Q: What is the target, and where does the binder sit?

A: It is Replication factor A3 from Tremellomycetes. The site spans a largely nonpolar helical surface and neighbouring strands and loops, edged with charged residues.

Q: The target sequence is: MSRLGPEPRINSRLLSQFKGQTVRLTVKVVKLNGDTATVEASDGGPIGVVLPRDIHIEDPFVELIALVKDDLSVRALTNINLGKNIDMKAVDALVTLSNSSKGVGVLC

The starting design, an 83-residue helical minibinder, is: MSKKEENAKLAVGLLEYAILLEDDPEILRNVPRSVLFLAGPPPYVKYVRKYRSELLEKIERVKKKHPKFKKVFDKLEKRVKKQ

Backbone model:
Amino acid sequence: MSRLGPEPRINSRLLSQFKGQTVRLTVKVVKLNGDTATVEASDGGPIGVVLPRDIHIEDPFVELIALVKDDLSVRALTNINLGKNIDMKAVDALVTLSNSSKGVGVLC
Amino acid sequence: MSKKEENAKLAVGLLEYAILLEDDPEILRNVPRSVLFLAGPPPYVKYVRKYRSELLEKIERVKKKHPKFKKVFDKLEKRVKKQ
């Protein structure tokens, strides 16, 4: 969890386990309100996002590198625009595997 | 390494995991879809070309290890070859 390199890939159910950590989230953008957003994680759960001025969400689906806050919203650090068509069930299968005991030693 | 390239490397790692895995149909059925997510969107696809040979080699090894899942990995193989 304190490794440098690839951030853990999580969904909304896992947020509380990663407070204070930088994580990777694949999300669907639901609402943009200036410097905040509401997004839907790969498990369908809503996440509040704080958007610093250098973060530019331009597509309905994005990958975020983000810091998990104590209130379980996230602060976006990096945004990758993914276009319109992401198979979120495939994303959530990957999240589940990479956070399971079977996947931790290989995928992390 | 960029965050986009990390996803291409993760796709390789996921195939390696499938090679090492005992028979787990839930995981094996989903691996091709997860690889397509990691390697298919436009911002990631250029990194797939860098790792194409390794991806194809591991797909062949998964098919030999788990022959009952050959069809879904053949579809993945076709997509990777077209990248």

What kind of evidence is there?

A: All structures and binding effects here are computed predictions, with nothing measured in a laboratory.

Q: What happens when the binder's Ile27 is changed to Arg?

A: Ile27, in helix 2, rests against target Leu97. Predicted affinity decreases sharply. No reliable binding arrangement emerges, probably because a charge suits this nonpolar contact poorly.

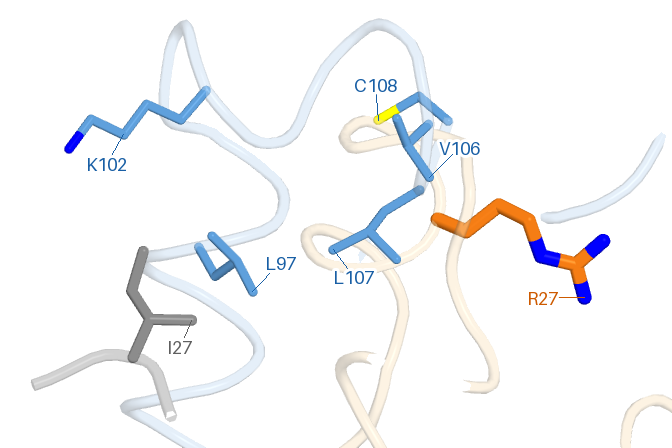
Ile27 to Arg, overlaid on the earlier pose, with the old side chain gray, the new one orange, and target residues including Leu97 and Lys102 blue. Each close-up shows one of several predicted models, with close polar atoms joined by dashes; the text counts only contacts that most of the models share.

Q: And Lys3 to Glu, in helix 1?

A: Lys3 forms a salt bridge with target Glu7 and touches target Arg24 and Ile65. The edit is predicted to diminish binding greatly. The binder's placement becomes uncertain, plausibly because attraction to Glu7 turns into repulsion.

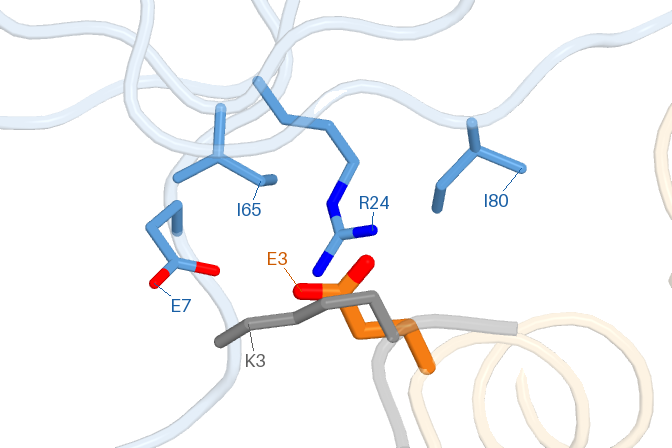
Lys3 to Glu, near target Glu7, Arg24 and Ile65.

Q: What about Glu6 to Lys?

A: Glu6 pairs with target Arg24, though it also lies near target Glu7. Predicted affinity decreases steeply, leaving no dependable pose. Lysine may repel Arg24.

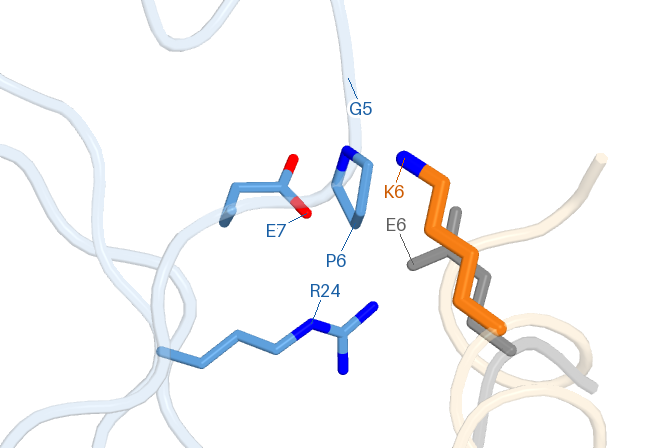
Glu6 to Lys, near target Glu7 and Arg24.

Q: How does Leu14 to Phe fare?

A: Leu14, in helix 1, contacts target Leu107. There is a large decrease in predicted affinity. The complex is poorly defined, and the ring may be too bulky here.

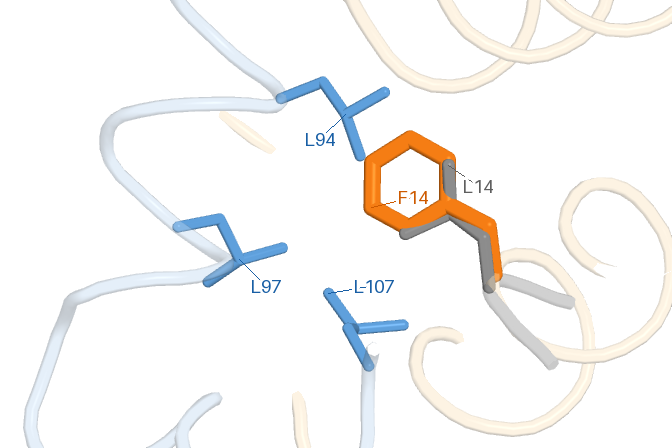
Leu14 to Phe, with target Leu94, Leu97 and Leu107.

Q: Suppose a candidate combines Lys3 to Arg, Lys9 to Arg and Arg33 to Tyr?

A: Lys3 pairs with target Glu7 and Arg33 with target Asp87, while Lys9 has no consistent partner. Together the edits are predicted to diminish binding severely. Without a trustworthy pose, the cause is unclear.

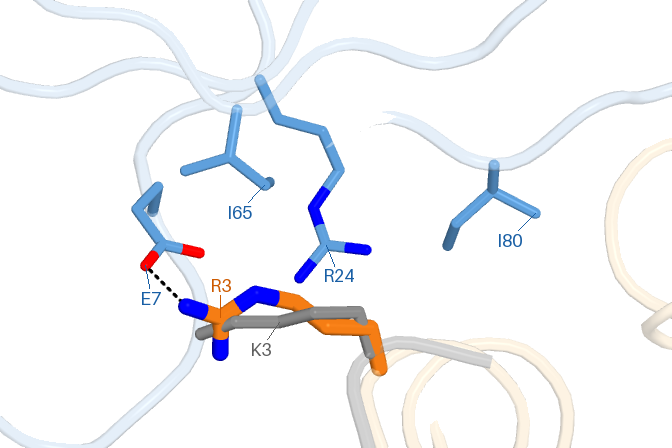
Lys3 to Arg, near target Glu7 and Arg24.

Q: And Lys3 to Arg and Arg33 to Tyr with Asn30 to Leu?

A: Lys3 and Arg33 make those same salt bridges, and Asn30, in helix 2, touches target Ala93. Predicted affinity increases, making this the best design so far. Arg3 keeps its bridge, Tyr33 lies against target Ala90, and Leu30 covers target Ala93, Thr96 and Leu97. Broader nonpolar contact may help, but Leu30 cannot take sole credit, since this candidate also leaves Lys9 unchanged.

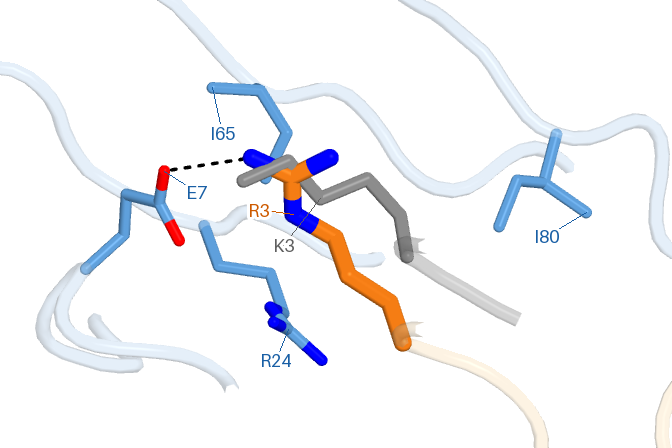
Lys3 to Arg, with target Glu7, Arg24, Ile65 and Ile80.

Q: From that design, what does Asn7 to Leu do?

A: Asn7, in helix 1, hydrogen-bonds to target Arg9. Predicted affinity decreases greatly, and the binder cannot be placed reliably. Leucine offers no side-chain hydrogen bond, which probably matters beside arginine.

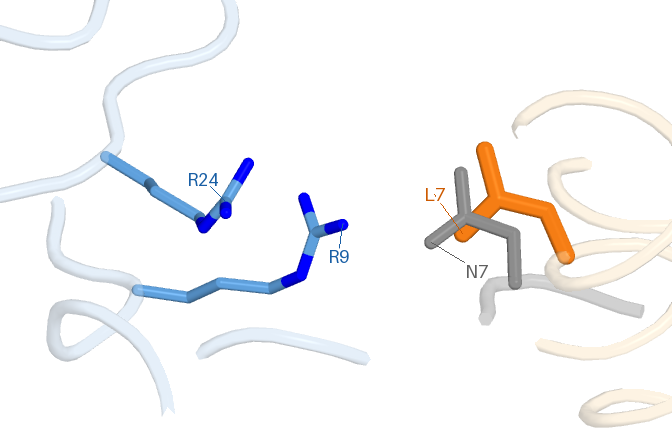
Asn7 to Leu, near target Arg9 and Arg24.

Q: What about Arg3 to Lys, Glu6 to Lys and Gly13 to Lys?

A: Arg3 and Glu6 pair with target Glu7 and Arg24 respectively, and Gly13 grazes target Val106. This set is predicted to diminish binding sharply. Both bridges vanish, and the lysines make faint contact at most. Extra positive charge near Arg24 may be responsible.

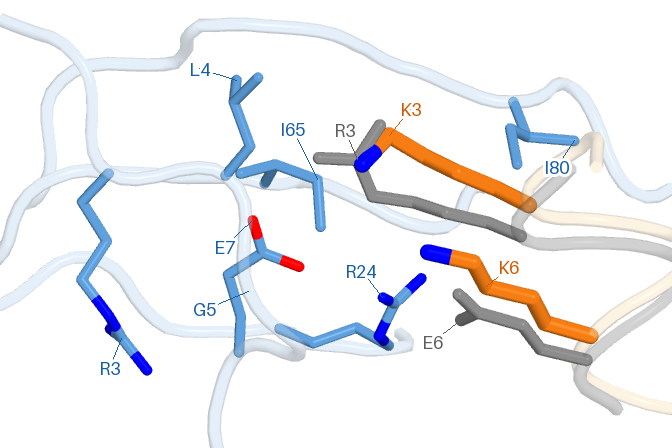
Arg3 to Lys and Glu6 to Lys, near target Glu7 and Arg24.

Q: And Asn7 to Asp?

A: This replaces the hydrogen-bond partner of target Arg9, and predicted affinity decreases steeply. Asp7 bridges to target Arg9 and Arg24 but sits near target Glu63. Meanwhile binder Glu6 loses its bridge, and binder Lys4 and Pro43 loosen from target Ile80. Repulsion and these losses may outweigh the new pairings.

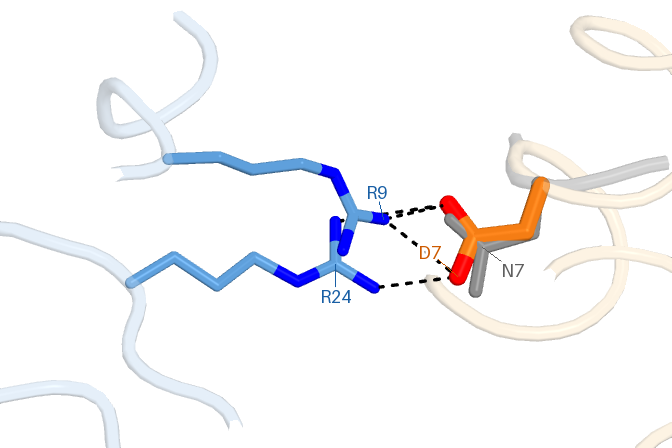
Asn7 to Asp, near target Arg9 and Arg24.

Q: What if Asn7 to Asp comes with Lys4 to Glu and Val31 to Ile?

A: Asn7 bonds to target Arg9, Lys4 leans on target Ile80, and Val31 brushes target Leu97. The trio is predicted to boost binding and is carried forward. Asp7 again bridges both target arginines, while Glu4 and Ile31 make only slight contact. Binder Pro41 gains target Leu82, and binder Tyr44 loses its hydrogen bond to target Glu63. One or both companion edits apparently offset the cost of Asp7, though the contacts do not show how.

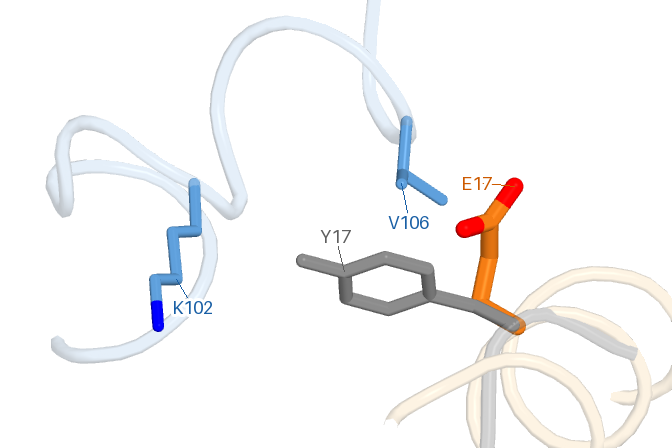
Asn7 to Asp and Lys4 to Glu.

Q: And Tyr17 to Glu, Ile27 to Gly and Pro41 to Leu?

A: That candidate comes just before the trio above, so it is made from, and compared with, the design that still has Asn7. Tyr17 touches target Lys102 and Val106, Ile27 target Leu97 and Lys102, and Pro41 target Ile86. Predicted affinity decreases greatly, with no settled pose, and these edits are dropped. Losing two large nonpolar side chains is a plausible cause.

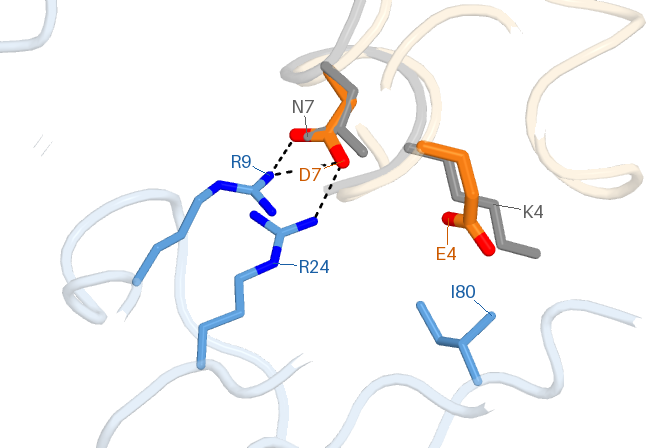
Asn7 to Asp and Lys4 to Glu, near target Arg9, Arg24 and Ile80.

Q: With Glu4, Asp7 and Ile31 in the binder, what follows from Asp7 to Gln, Leu30 to His and Ser34 to Asn?

A: Asp7 holds the target arginines, Leu30 covers the target helix, and Ser34 hydrogen-bonds to the backbone of target Leu94. The combination is predicted to diminish binding severely. No clear arrangement remains, so lost charge pairing, poorer packing or crowding could each contribute.

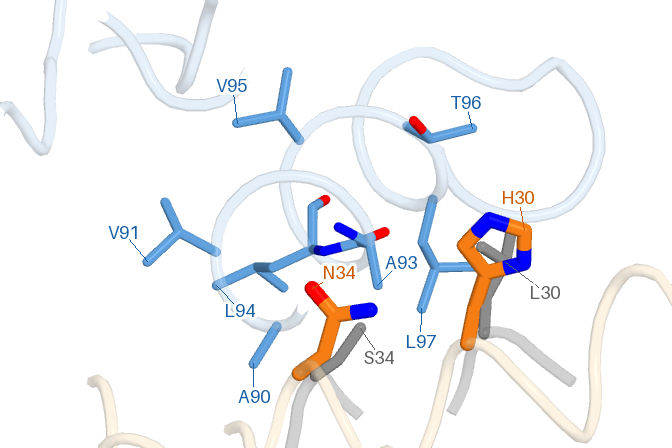
Ser34 to Asn and Leu30 to His, overlaid on the earlier pose, near target Ala93, Leu94 and Leu97.

Q: How about Pro32 to Gly?

A: Pro32, in helix 2, has no lasting target contact. Predicted affinity increases, and the edit is kept. Gly32 has no partner either, but binder Arg3 shifts its packing from target Arg24 to target Ile80. Removing proline may let the helix settle differently.

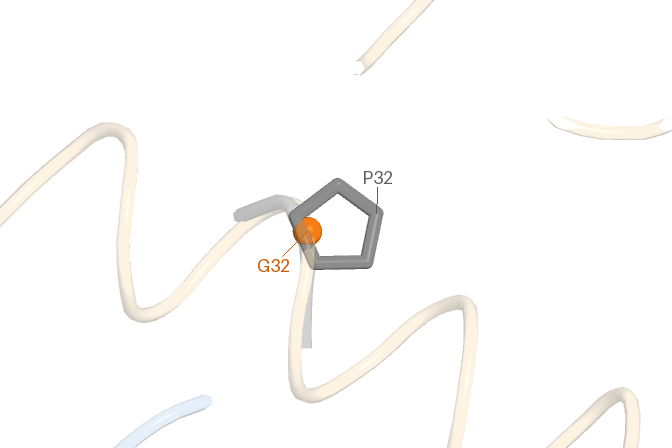
Pro32 to Gly, with no target residue close enough to draw.

Q: What of Ile27 to Leu, Pro43 to Ala and Arg79 to Glu?

A: Ile27 meets target Leu97 and Lys102, Pro43 in helix 3 meets target Ile80 and Leu82, and Arg79 has no regular partner. Predicted affinity decreases. Binder Leu27 and Leu30 both lose Leu97, and Ala43 only skims the target strand, suggesting looser packing.

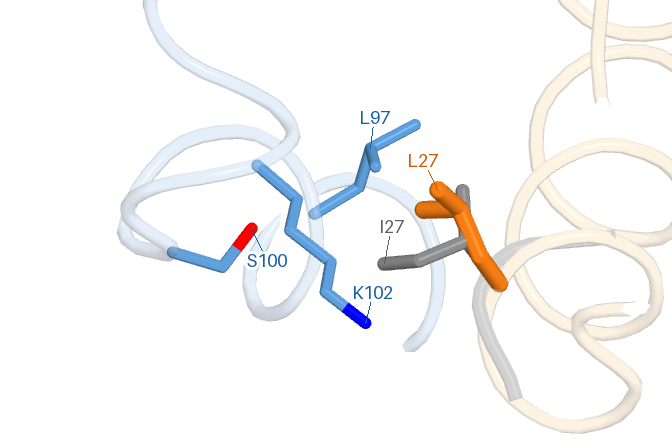
Ile27 to Leu, near target Leu97, Ser100 and Lys102.

Q: And Ala8 to Val, Val35 to Ala and Val72 to Leu?

A: These lie in helices 1, 2 and 4, and none steadily touches the target. The edits are predicted to boost binding, giving a new best design so far. The replacements add no contacts, so the interface does not explain the gain.

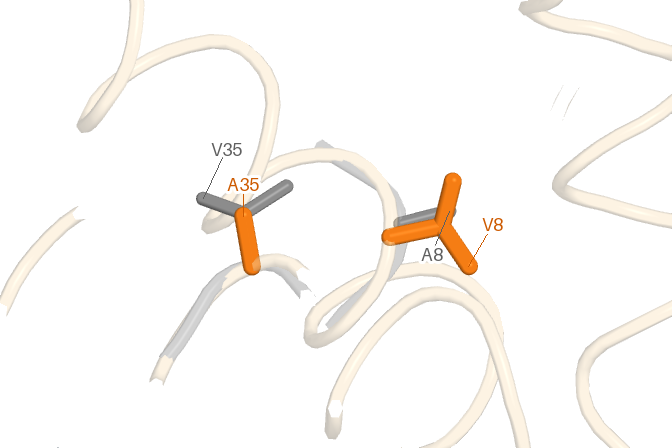
Ala8 to Val and Val35 to Ala, with no target residue close enough to draw.

Q: What does Arg3 to Tyr do?

A: Arg3 now bridges to target Glu63, hydrogen-bonds to target Thr78 and touches target Ile65 and Ile80. Predicted affinity is about unchanged, so arginine stays. Tyr3 hydrogen-bonds to target Glu7 and lies against target Arg24 and both isoleucines, perhaps an even trade.

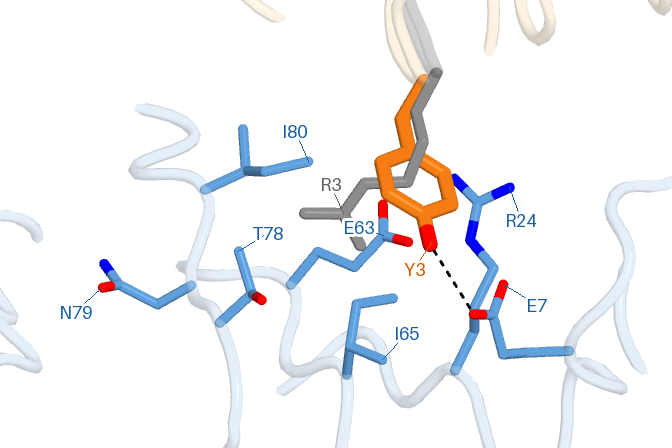
Arg3 to Tyr, near target Glu7, Glu63, Ile65 and Ile80.

Q: And Asp7 to Trp, Pro41 to Gly and Pro42 to Asn?

A: Asp7 pairs with the target arginines, and the prolines cover target Leu82, Gly83 and Ile86. Predicted affinity decreases sharply, and the binder sits differently. Trp7 finds no stable partner, while Gly41 and Asn42 make only glancing contact. Lost salt bridges and packing may both matter.

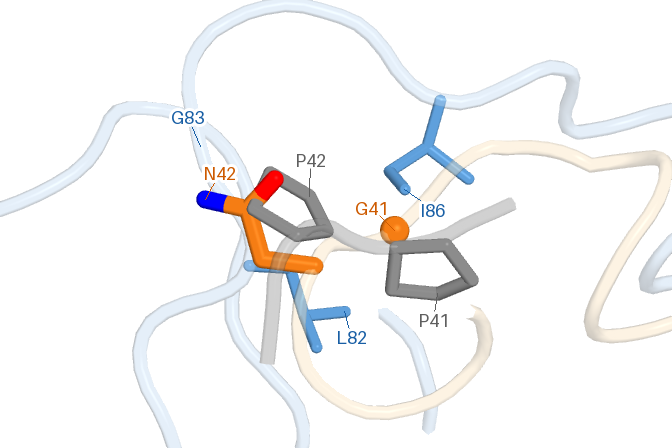
Pro42 to Asn and Pro41 to Gly, near target Leu82, Gly83 and Ile86.

Q: Which design is best overall?

A: The one that adds Val8, Ala35 and Leu72 to the retained Arg3, Glu4, Asp7, Leu30, Ile31, Gly32 and Tyr33. Its predicted affinity is far above the starting design's, and its interface is modelled with confidence.

Its sequence is: MSREEEDVKLAVGLLEYAILLEDDPEILRLIGYSALFLAGPPPYVKYVRKYRSELLEKIERVKKKHPKFKKLFDKLEKRVKKQ

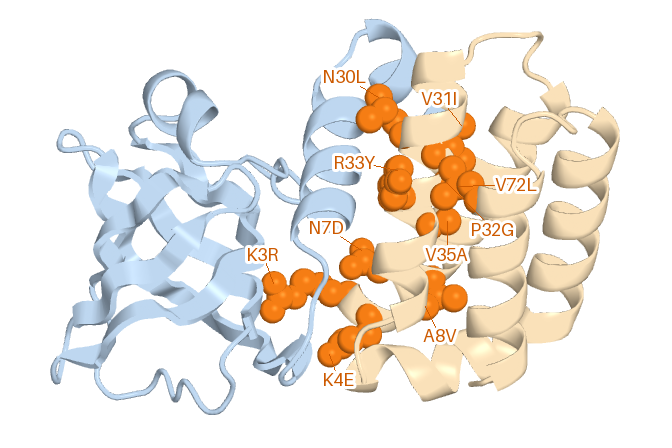
The final complex, with the target pale blue, the binder pale orange, and side chains that differ from the start as orange spheres.

Q: What does this target want from a binder?

A: The predictions favor nonpolar coverage of the target's helical surface by binder Leu10, Leu14, Tyr17, Ile27, Leu30, Tyr33, Phe37 and Leu38, with small Ser34 bonding to the target backbone and binder prolines 41 to 43 against target Leu82.

At the polar edges, they favor Arg or Tyr at binder position 3, Glu over Lys at 6, and Asp at 7 only alongside its companion edits. Binder Asp24 also pairs with target Lys102. They disfavor reversing the charge at 3 or 6, Leu at 7, Phe at 14 and Arg at 27.